Fitting a helical minibinder to elongation factor P

How can a few helices grip a surface of strands and loops where tyrosine, leucine and methionine lie among charged side chains and exposed backbone? Covering nonpolar groups is generally favorable, but polar groups that lose their water need new partners. That is the problem posed by this site on translation elongation factor P from Actinomycetota.

The target sequence, which may be one domain of the protein, is: MRTEARKMQFLYADGTDAHFMDSQTYDQLAVPETALAEALKYIRPNEDVDMLYIDDQPSDVQLPASVELEVTQTEPGVRGDTASGGGNKPATVETGATVNVPLFVNIGDRIKVDTRSGSYMSRA

The starting design, a minibinder of 82 residues, is: DLRAALRAFFYYYARFMRALADFEDDDDDDRDRLRGAFDDFYFSYRRLRRLVRANPDNPEARRYKRYIERIFRRARAEYRAA

A model of the two together, with the target as the first chain:
Amino acid sequence: MRTEARKMQFLYADGTDAHFMDSQTYDQLAVPETALAEALKYIRPNEDVDMLYIDDQPSDVQLPASVELEVTQTEPGVRGDTASGGGNKPATVETGATVNVPLFVNIGDRIKVDTRSGSYMSRA
Amino acid sequence: DLRAALRAFFYYYARFMRALADFEDDDDDDRDRLRGAFDDFYFSYRRLRRLVRANPDNPEARRYKRYIERIFRRARAEYRAA
């Protein structure tokens, strides 16, 4: 069994495949979106990732434990909400994924997200 | 259409990056290839930018708007440095 990580740059997803470019050879690779659906929540376009190859086949994308993502849509923050941890609201981040965030989080904020649970960790 | 323009943009981006990686400063043929690859990429960028700007409510256009600008600026800077 041979394993290898190759640096790939995420380019775009087209509804069927996620497209990557090898950072050393610049060859393009298409991987079914269904195979990477969870990982794609945490990969920004133009971002380098490690693609795990097993026996010369792309197998999985290795993610860091956390990533910083910008909030692109959410309800406006409620003035006067405290860090005491009052309710949550859904937010859309730059990858298109939904993350539940504290009420004080606004559009344009960068947030740190746990890639294993999908949970909000902090403002970045 | 927007999806075709997006696909073309990334195709020519990859092609330009390959030409840049293969570029040798003292080789006139390499310089011509690099310039041609950048020109093709530039035209694909302008086409995609126009479509993105013309479709502000399209979710795909909104998702990629700032990424295409950042990619192009970096690539142009790399080209100018070559």

All structures and outcomes here are computed predictions, and no binding has been measured.

Helices 1 and 3 of the binder face the target. Helix 1 runs past the target's Asp14, Tyr12, Leu11, Met21 and Tyr26, while helix 3 meets its Pro45, Asn46, Glu94 and Thr95. Each mutant is made from, and compared with, the best binder so far, called the working design.

What happens when helix 3 takes the mutations tyrosine 64 to glutamate and tyrosine 67 to isoleucine? Predicted binding is reduced, and the starting design stays. Both tyrosines lie against the target's Pro45; Tyr64 also meets target Tyr12 and hydrogen bonds to the Ala13 backbone, while Tyr67 bonds to target Glu94. The mutant cannot be placed with confidence, so its contacts are unknown, though a charge in place of a packed ring is plausibly costly.

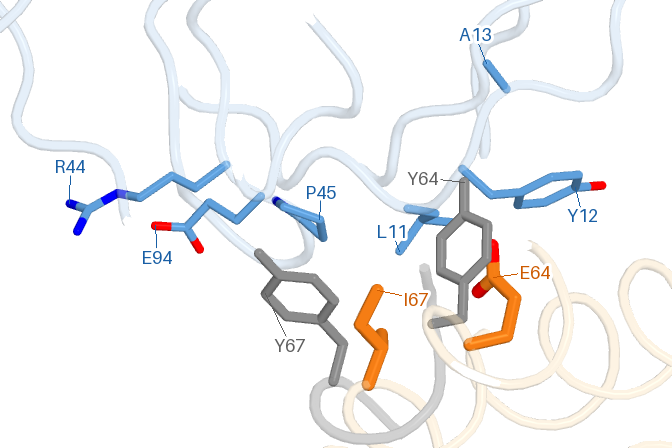
Tyrosine 64 to glutamate and tyrosine 67 to isoleucine, with old side chains gray, new ones orange, and target residues including Tyr12, Ala13, Pro45 and Glu94 blue. In every panel, a dashed line is a polar contact in that particular model; the description keeps to bonds found in a majority of the models.

What follows from arginine 18 to lysine in helix 1, with glutamate 60 to leucine in helix 3? The pair is predicted to strengthen binding and enters the working design. Lys18 still rests on the target's Tyr26 but loses arginine's salt bridge to Asp27. Either residue at 60 only grazes target Ala13. These contacts do not explain the gain.

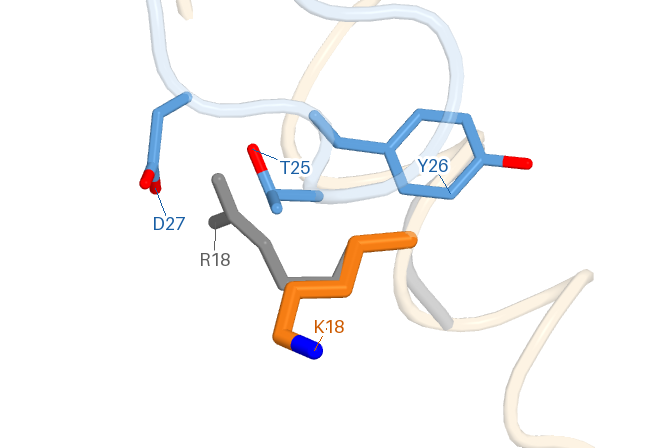
Arginine 18 to lysine, beside the target's Thr25, Tyr26 and Asp27.

How does helix 1 respond to leucine 6 to methionine and alanine 14 to glycine? Predicted binding is improved, and both mutations are kept. Met6 packs against target Tyr12 as leucine does. Ala14 presses on the target's Met21 and Gln28, whereas Gly14 hardly reaches them, and binder Tyr13 regains a contact with Met21 seen in the starting design. Removing a methyl group may let the helix settle better, although the flexible methionine could also be responsible.

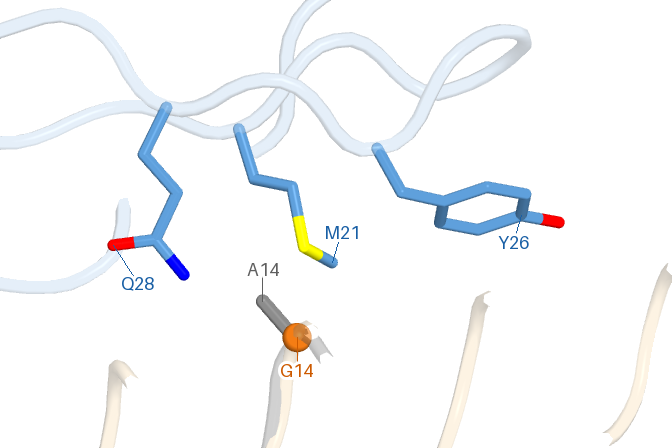
Alanine 14 to glycine, facing the target's Met21, Tyr26 and Gln28.

What is the effect of arginine 7 to serine with valine 52 to isoleucine? Predicted binding is essentially unchanged, so neither is adopted. Arginine and serine alike only brush target Tyr12, and position 52, in helix 2, has no lasting contact with the target.

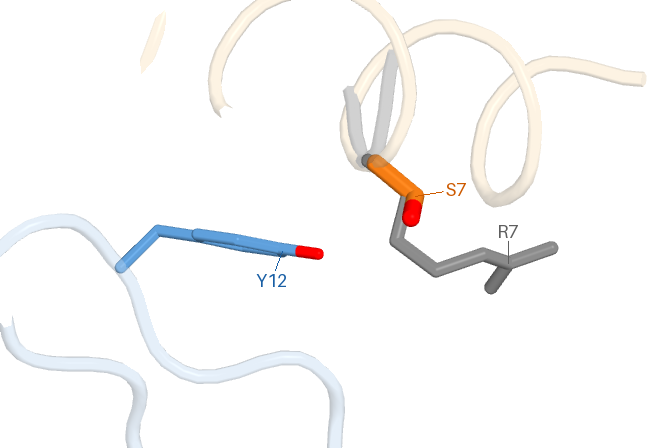
Arginine 7 to serine, near the target's Tyr12.

What about arginine 7 to asparagine with tyrosine 64 to phenylalanine? This mutant is expected to be a weaker binder and is set aside. Phe64 keeps the ring packing on the target's Tyr12 and Pro45 but has no hydroxyl for the Ala13 backbone. That loss is the likeliest cause, and it is apparently not repaid by a new hydrogen bond from Asn7 to target Tyr12 or a salt bridge from binder Arg66 to target Glu94.

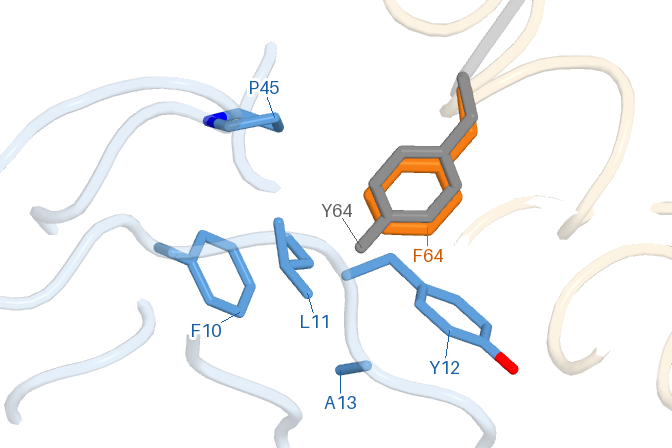
Tyrosine 64 to phenylalanine, among the target's Leu11, Tyr12, Ala13 and Pro45.

How does the design fare with lysine 18 to aspartate and isoleucine 71 to phenylalanine? Predicted binding stays about level, and the working design stands. Asp18 still lies on target Tyr26. In helix 3, Phe71 reaches beyond isoleucine's partner, target Asn46, to Leu11 and Pro45. Binder Arg74 also gains hydrogen bonds to Asn46, and binder Met17 meets target Met21. Added contacts need not mean a better complex, though the two mutations might offset each other.

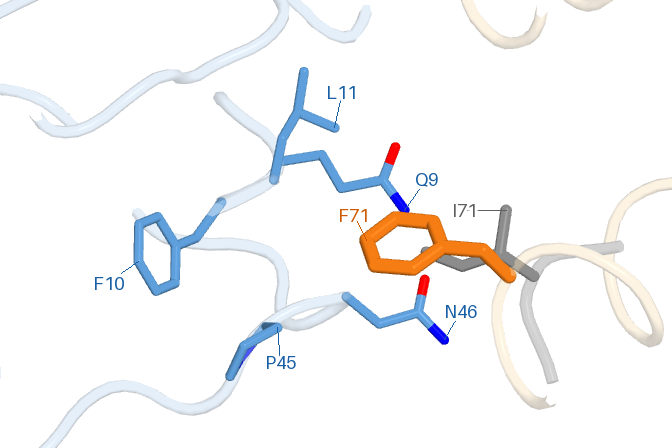
Isoleucine 71 to phenylalanine, beside the target's Leu11, Pro45 and Asn46.

What comes of arginine 3 to serine and tyrosine 11 to glutamine, both in helix 1? There is little change in predicted binding, and neither is kept. Serine gives up arginine's hydrogen bond to the backbone of target Asp14, while position 11 skims target Gln28 either way. The lost bond may be worth little, or may be balanced by a salt bridge that appears between binder Arg66 and target Glu94.

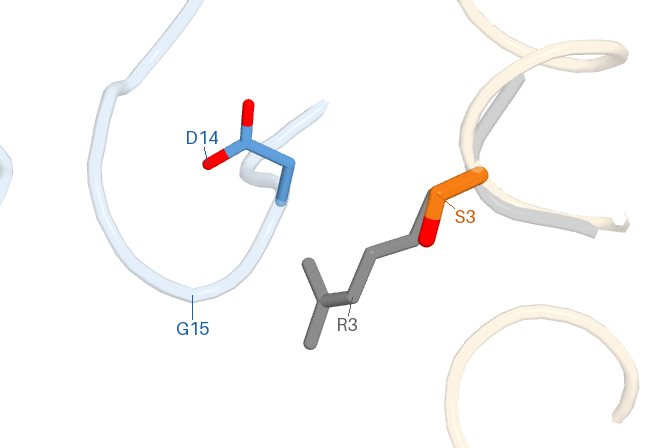
Arginine 3 to serine, near the target's Asp14 and Gly15.

What do phenylalanine 10 to lysine in helix 1 and arginine 63 to lysine in helix 3 do together? They are predicted to destabilize the complex greatly and are discarded. Phe10 covers the target's Leu11 and Tyr12, and Arg63 lies against target Thr95, hydrogen bonding to its backbone. No reliable arrangement emerges for the mutant. A charged amine probably suits that nonpolar patch poorly, but the loss of arginine may contribute.

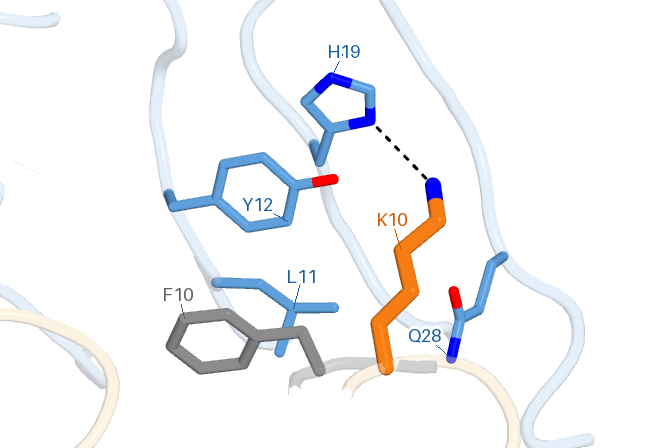
Phenylalanine 10 to lysine, with the target's Leu11, Tyr12, His19 and Gln28.

And if phenylalanine 10 to lysine comes with tyrosine 64 to glutamine? Predicted binding is again sharply reduced, and the working design is retained. Both replaced rings normally touch target Tyr12, and without them the binder's placement is uncertain. The mutation shared by these two mutants casts suspicion on Lys10, although neither tests it alone.

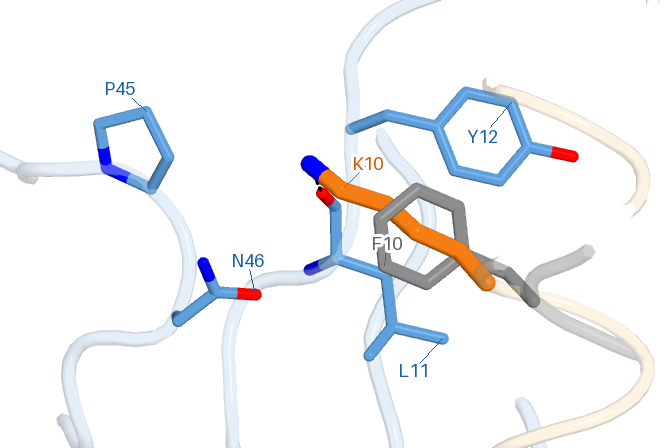
Phenylalanine 10 to lysine, with the target's Leu11, Tyr12, Pro45 and Asn46.

How does helix 3 respond to tyrosine 67 to serine and arginine 70 to glutamate? These mutations are predicted to stabilize the complex, and both are carried forward. Ser67 keeps contact with target Pro45 but gives up the hydrogen bond to Glu94. The binder's new Glu70 lightly touches target Asn46, where arginine has no steady partner. The contacts offer no clear cause, but they show that the ring at 67 is dispensable here, which hints that Glu64 is the greater problem in the first mutant.

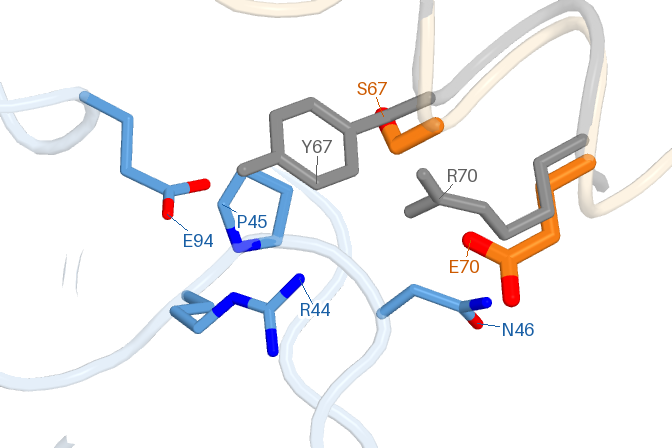
Tyrosine 67 to serine and arginine 70 to glutamate, opposite the target's Arg44, Pro45, Asn46 and Glu94.

What results from phenylalanine 41 to leucine in helix 2 and arginine 76 to methionine in helix 3? Predicted binding is about the same, and the working design stays. Neither position engages the target steadily, before or after mutation.

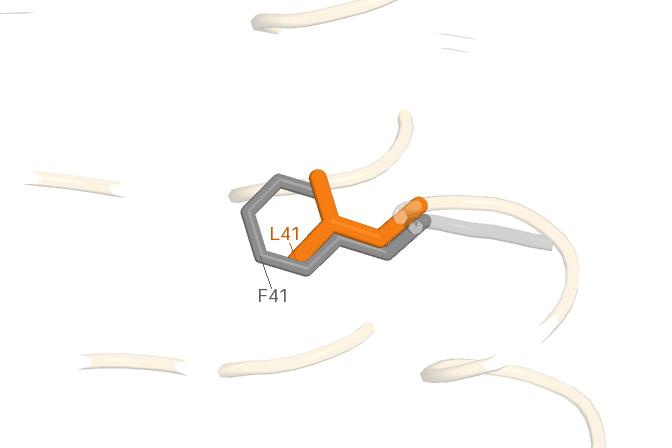
Phenylalanine 41 to leucine, with no target residue close enough to draw.

What happens with tyrosine 13 to arginine in helix 1 and arginine 66 to histidine in helix 3? The pair is predicted to weaken binding and is dropped. Tyr13 hydrogen bonds to target Gln9 and lies across Gln9, Leu11 and Met21. Arg13 bonds to target Gln9 and Asn46 but loses that packing. His66 loses a salt bridge to target Glu70, along with a close approach to the like-charged Arg44. Binder Arg3 gains a salt bridge to target Asp14, and binder Met17 meets Met21, yet these do not compensate. The missing ring is a plausible cause, though it is not isolated.

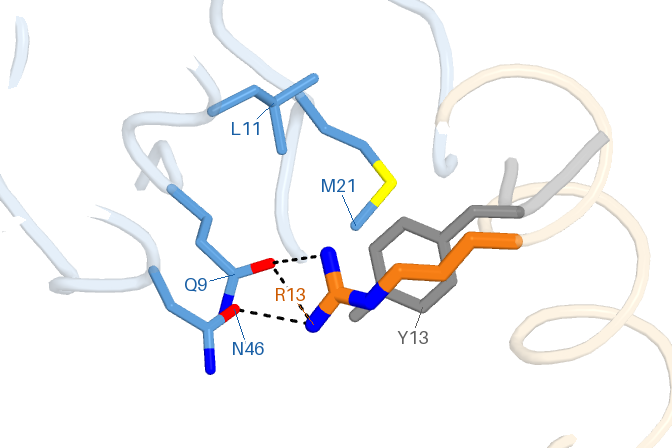
Tyrosine 13 to arginine, among the target's Gln9, Leu11, Met21 and Asn46.

What is the effect of leucine 2 to valine in helix 1 with aspartate 32 to glutamate in helix 2? The mutant is expected to bind about as well as the working design and does not replace it. Both mutations preserve the side chain's character at positions with no persistent target contact.

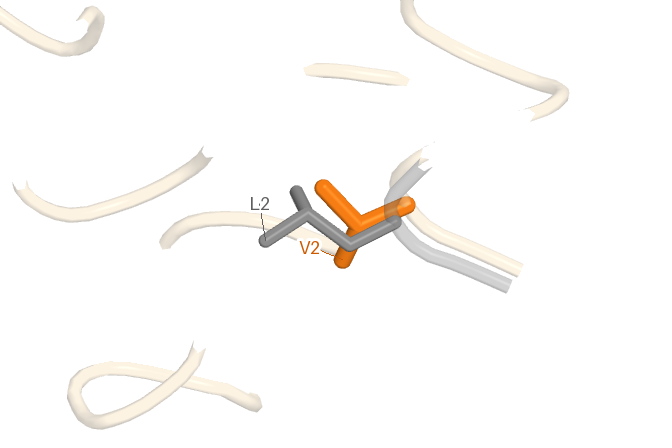
Leucine 2 to valine, with no target residue near enough to be shown.

How does the design fare with arginine 7 to serine and isoleucine 71 to valine? Predicted binding hardly moves, and neither is taken up. Position 7 still only brushes target Tyr12. The shorter Val71 nearly loses contact with target Asn46, which, together with the Phe71 mutant, suggests some freedom of size there.

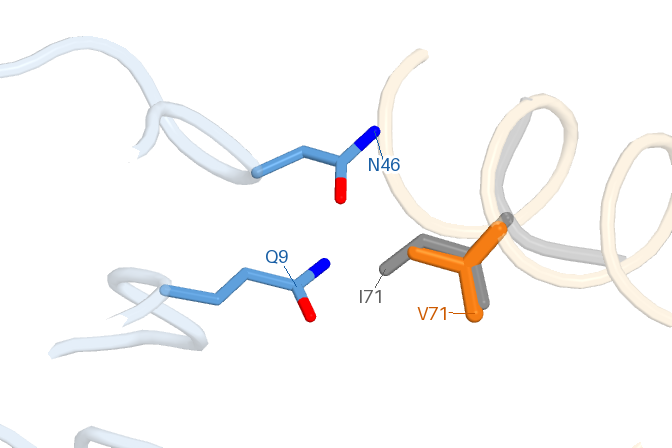
Isoleucine 71 to valine, near the target's Gln9 and Asn46.

What if arginine 7 to serine is paired with phenylalanine 41 to leucine? Predicted binding is effectively unchanged, and the working design remains. Ser7 stays at the fringe of target Tyr12, and Leu41 stays off the interface. Binder Lys18 gains a salt bridge to target Asp27, with no evident benefit.

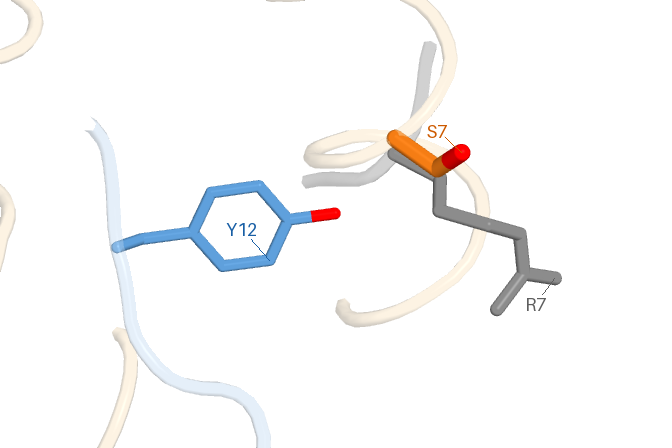
Arginine 7 to serine, alongside the target's Tyr12.

What follows from arginine 3 to tyrosine and phenylalanine 10 to tyrosine? The complex is predicted to be about as stable as before, so neither is kept. Tyr3, like arginine, touches and hydrogen bonds to target Asp14. Tyr10 preserves the packing on the target's Leu11 and Tyr12, and its backbone still bonds to Gln28. Set against the lysine mutants, this suggests that an aromatic ring suits position 10, with or without a hydroxyl.

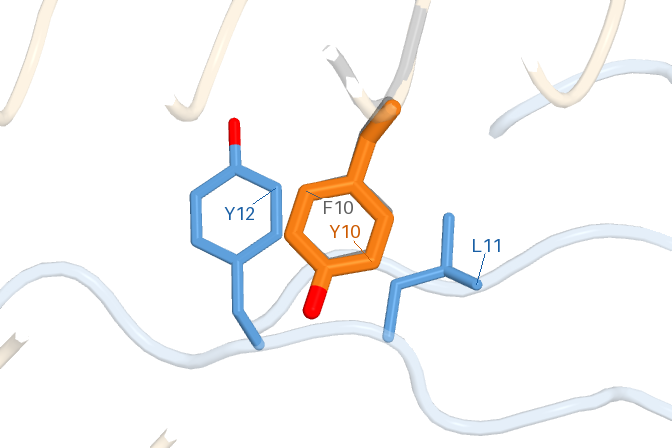
Phenylalanine 10 to tyrosine, beside the target's Leu11 and Tyr12.

What comes of two charge reversals, lysine 18 to glutamate and arginine 66 to glutamate? They leave predicted binding much the same and are not adopted. Glu18 rests on target Tyr26 as lysine does. Glu66 loses both the attraction to target Glu70 and the repulsion from target Arg44, which may roughly cancel. This tolerance points further toward position 13 as the source of the loss in the mutant carrying Arg13 and His66.

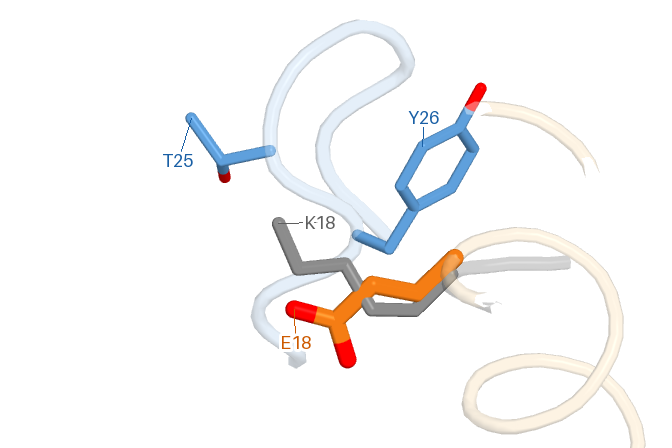
Lysine 18 to glutamate, near the target's Thr25 and Tyr26.

How does helix 1 respond to arginine 7 to tyrosine and lysine 18 to phenylalanine? No real change in binding is predicted, and the working design stands. Tyr7 makes only glancing contact with target Tyr12, as arginine does. Phe18 takes over the packing on target Tyr26, which seems to accept an aromatic neighbor without preferring one.

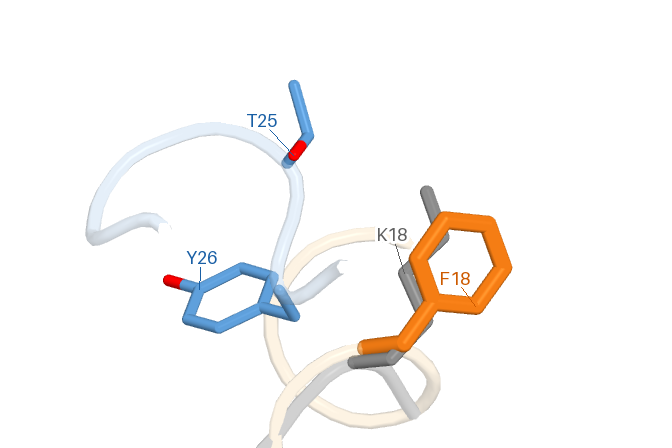
Lysine 18 to phenylalanine, beside the target's Thr25 and Tyr26.

What do arginine 66 to lysine and arginine 74 to asparagine do in helix 3? Predicted binding is about unchanged, and neither is kept. Lys66 holds the salt bridge to target Glu70 without crowding Arg44, while Asn74 loses a faint contact with target Asn46. Relieving that repulsion brings no apparent gain in this pairing.

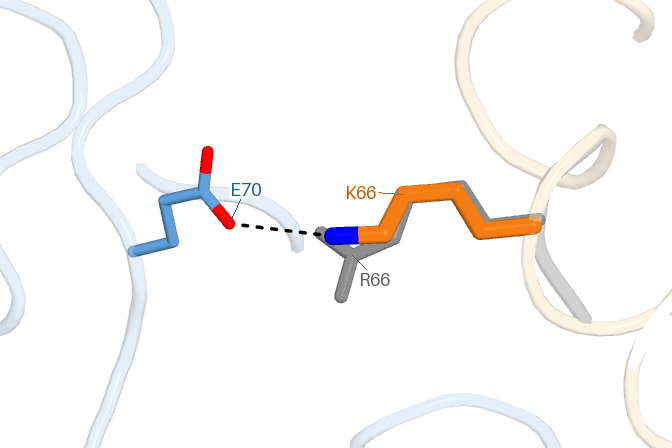
Arginine 66 to lysine, facing the target's Glu70.

The best design overall is the working design carrying Met6, Gly14, Lys18, Leu60, Ser67 and Glu70. It is expected to be a far stronger binder than the starting design, and its interface is modelled with confidence.

Its sequence is: DLRAAMRAFFYYYGRFMKALADFEDDDDDDRDRLRGAFDDFYFSYRRLRRLVRANPDNPLARRYKRSIEEIFRRARAEYRAA

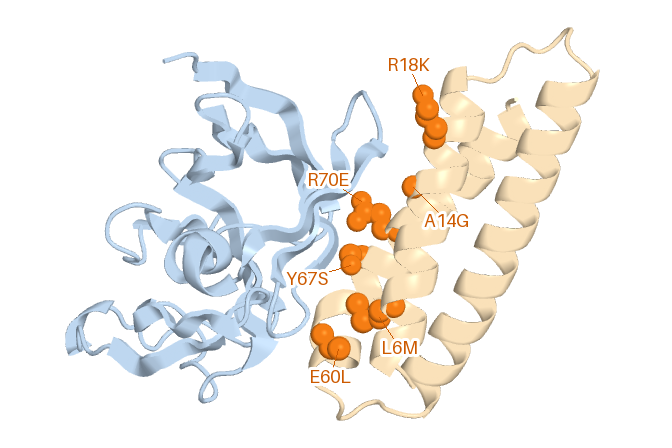
The whole final complex, with the target pale blue, the binder pale orange, and side chains that differ from the start as orange spheres.

For this target, the predictions favor an aromatic core on the binder: phenylalanine or tyrosine at 10 over the target's Leu11 and Tyr12, tyrosine at 13 across its Gln9, Leu11 and Met21, and tyrosine at 64 against its Tyr12 and Pro45, with a hydroxyl for the Ala13 backbone. Around that core, binder Met17 and Ala21 cover target Tyr26, and binder Arg63 holds the backbone of target Thr95. The favored mutations come as pairs whose members cannot be credited separately: Lys18 with Leu60, Met6 with a small residue, glycine, at 14, and Ser67 with Glu70.

The predictions allow varied side chains at binder positions 3, 7, 18, 66 and 71, and show little reward for extra salt bridges around the edge. What they disfavor, on the evidence of paired mutations, is trading the rings at 10, 13 or 64 for charged or amide side chains, or removing the hydroxyl at 64.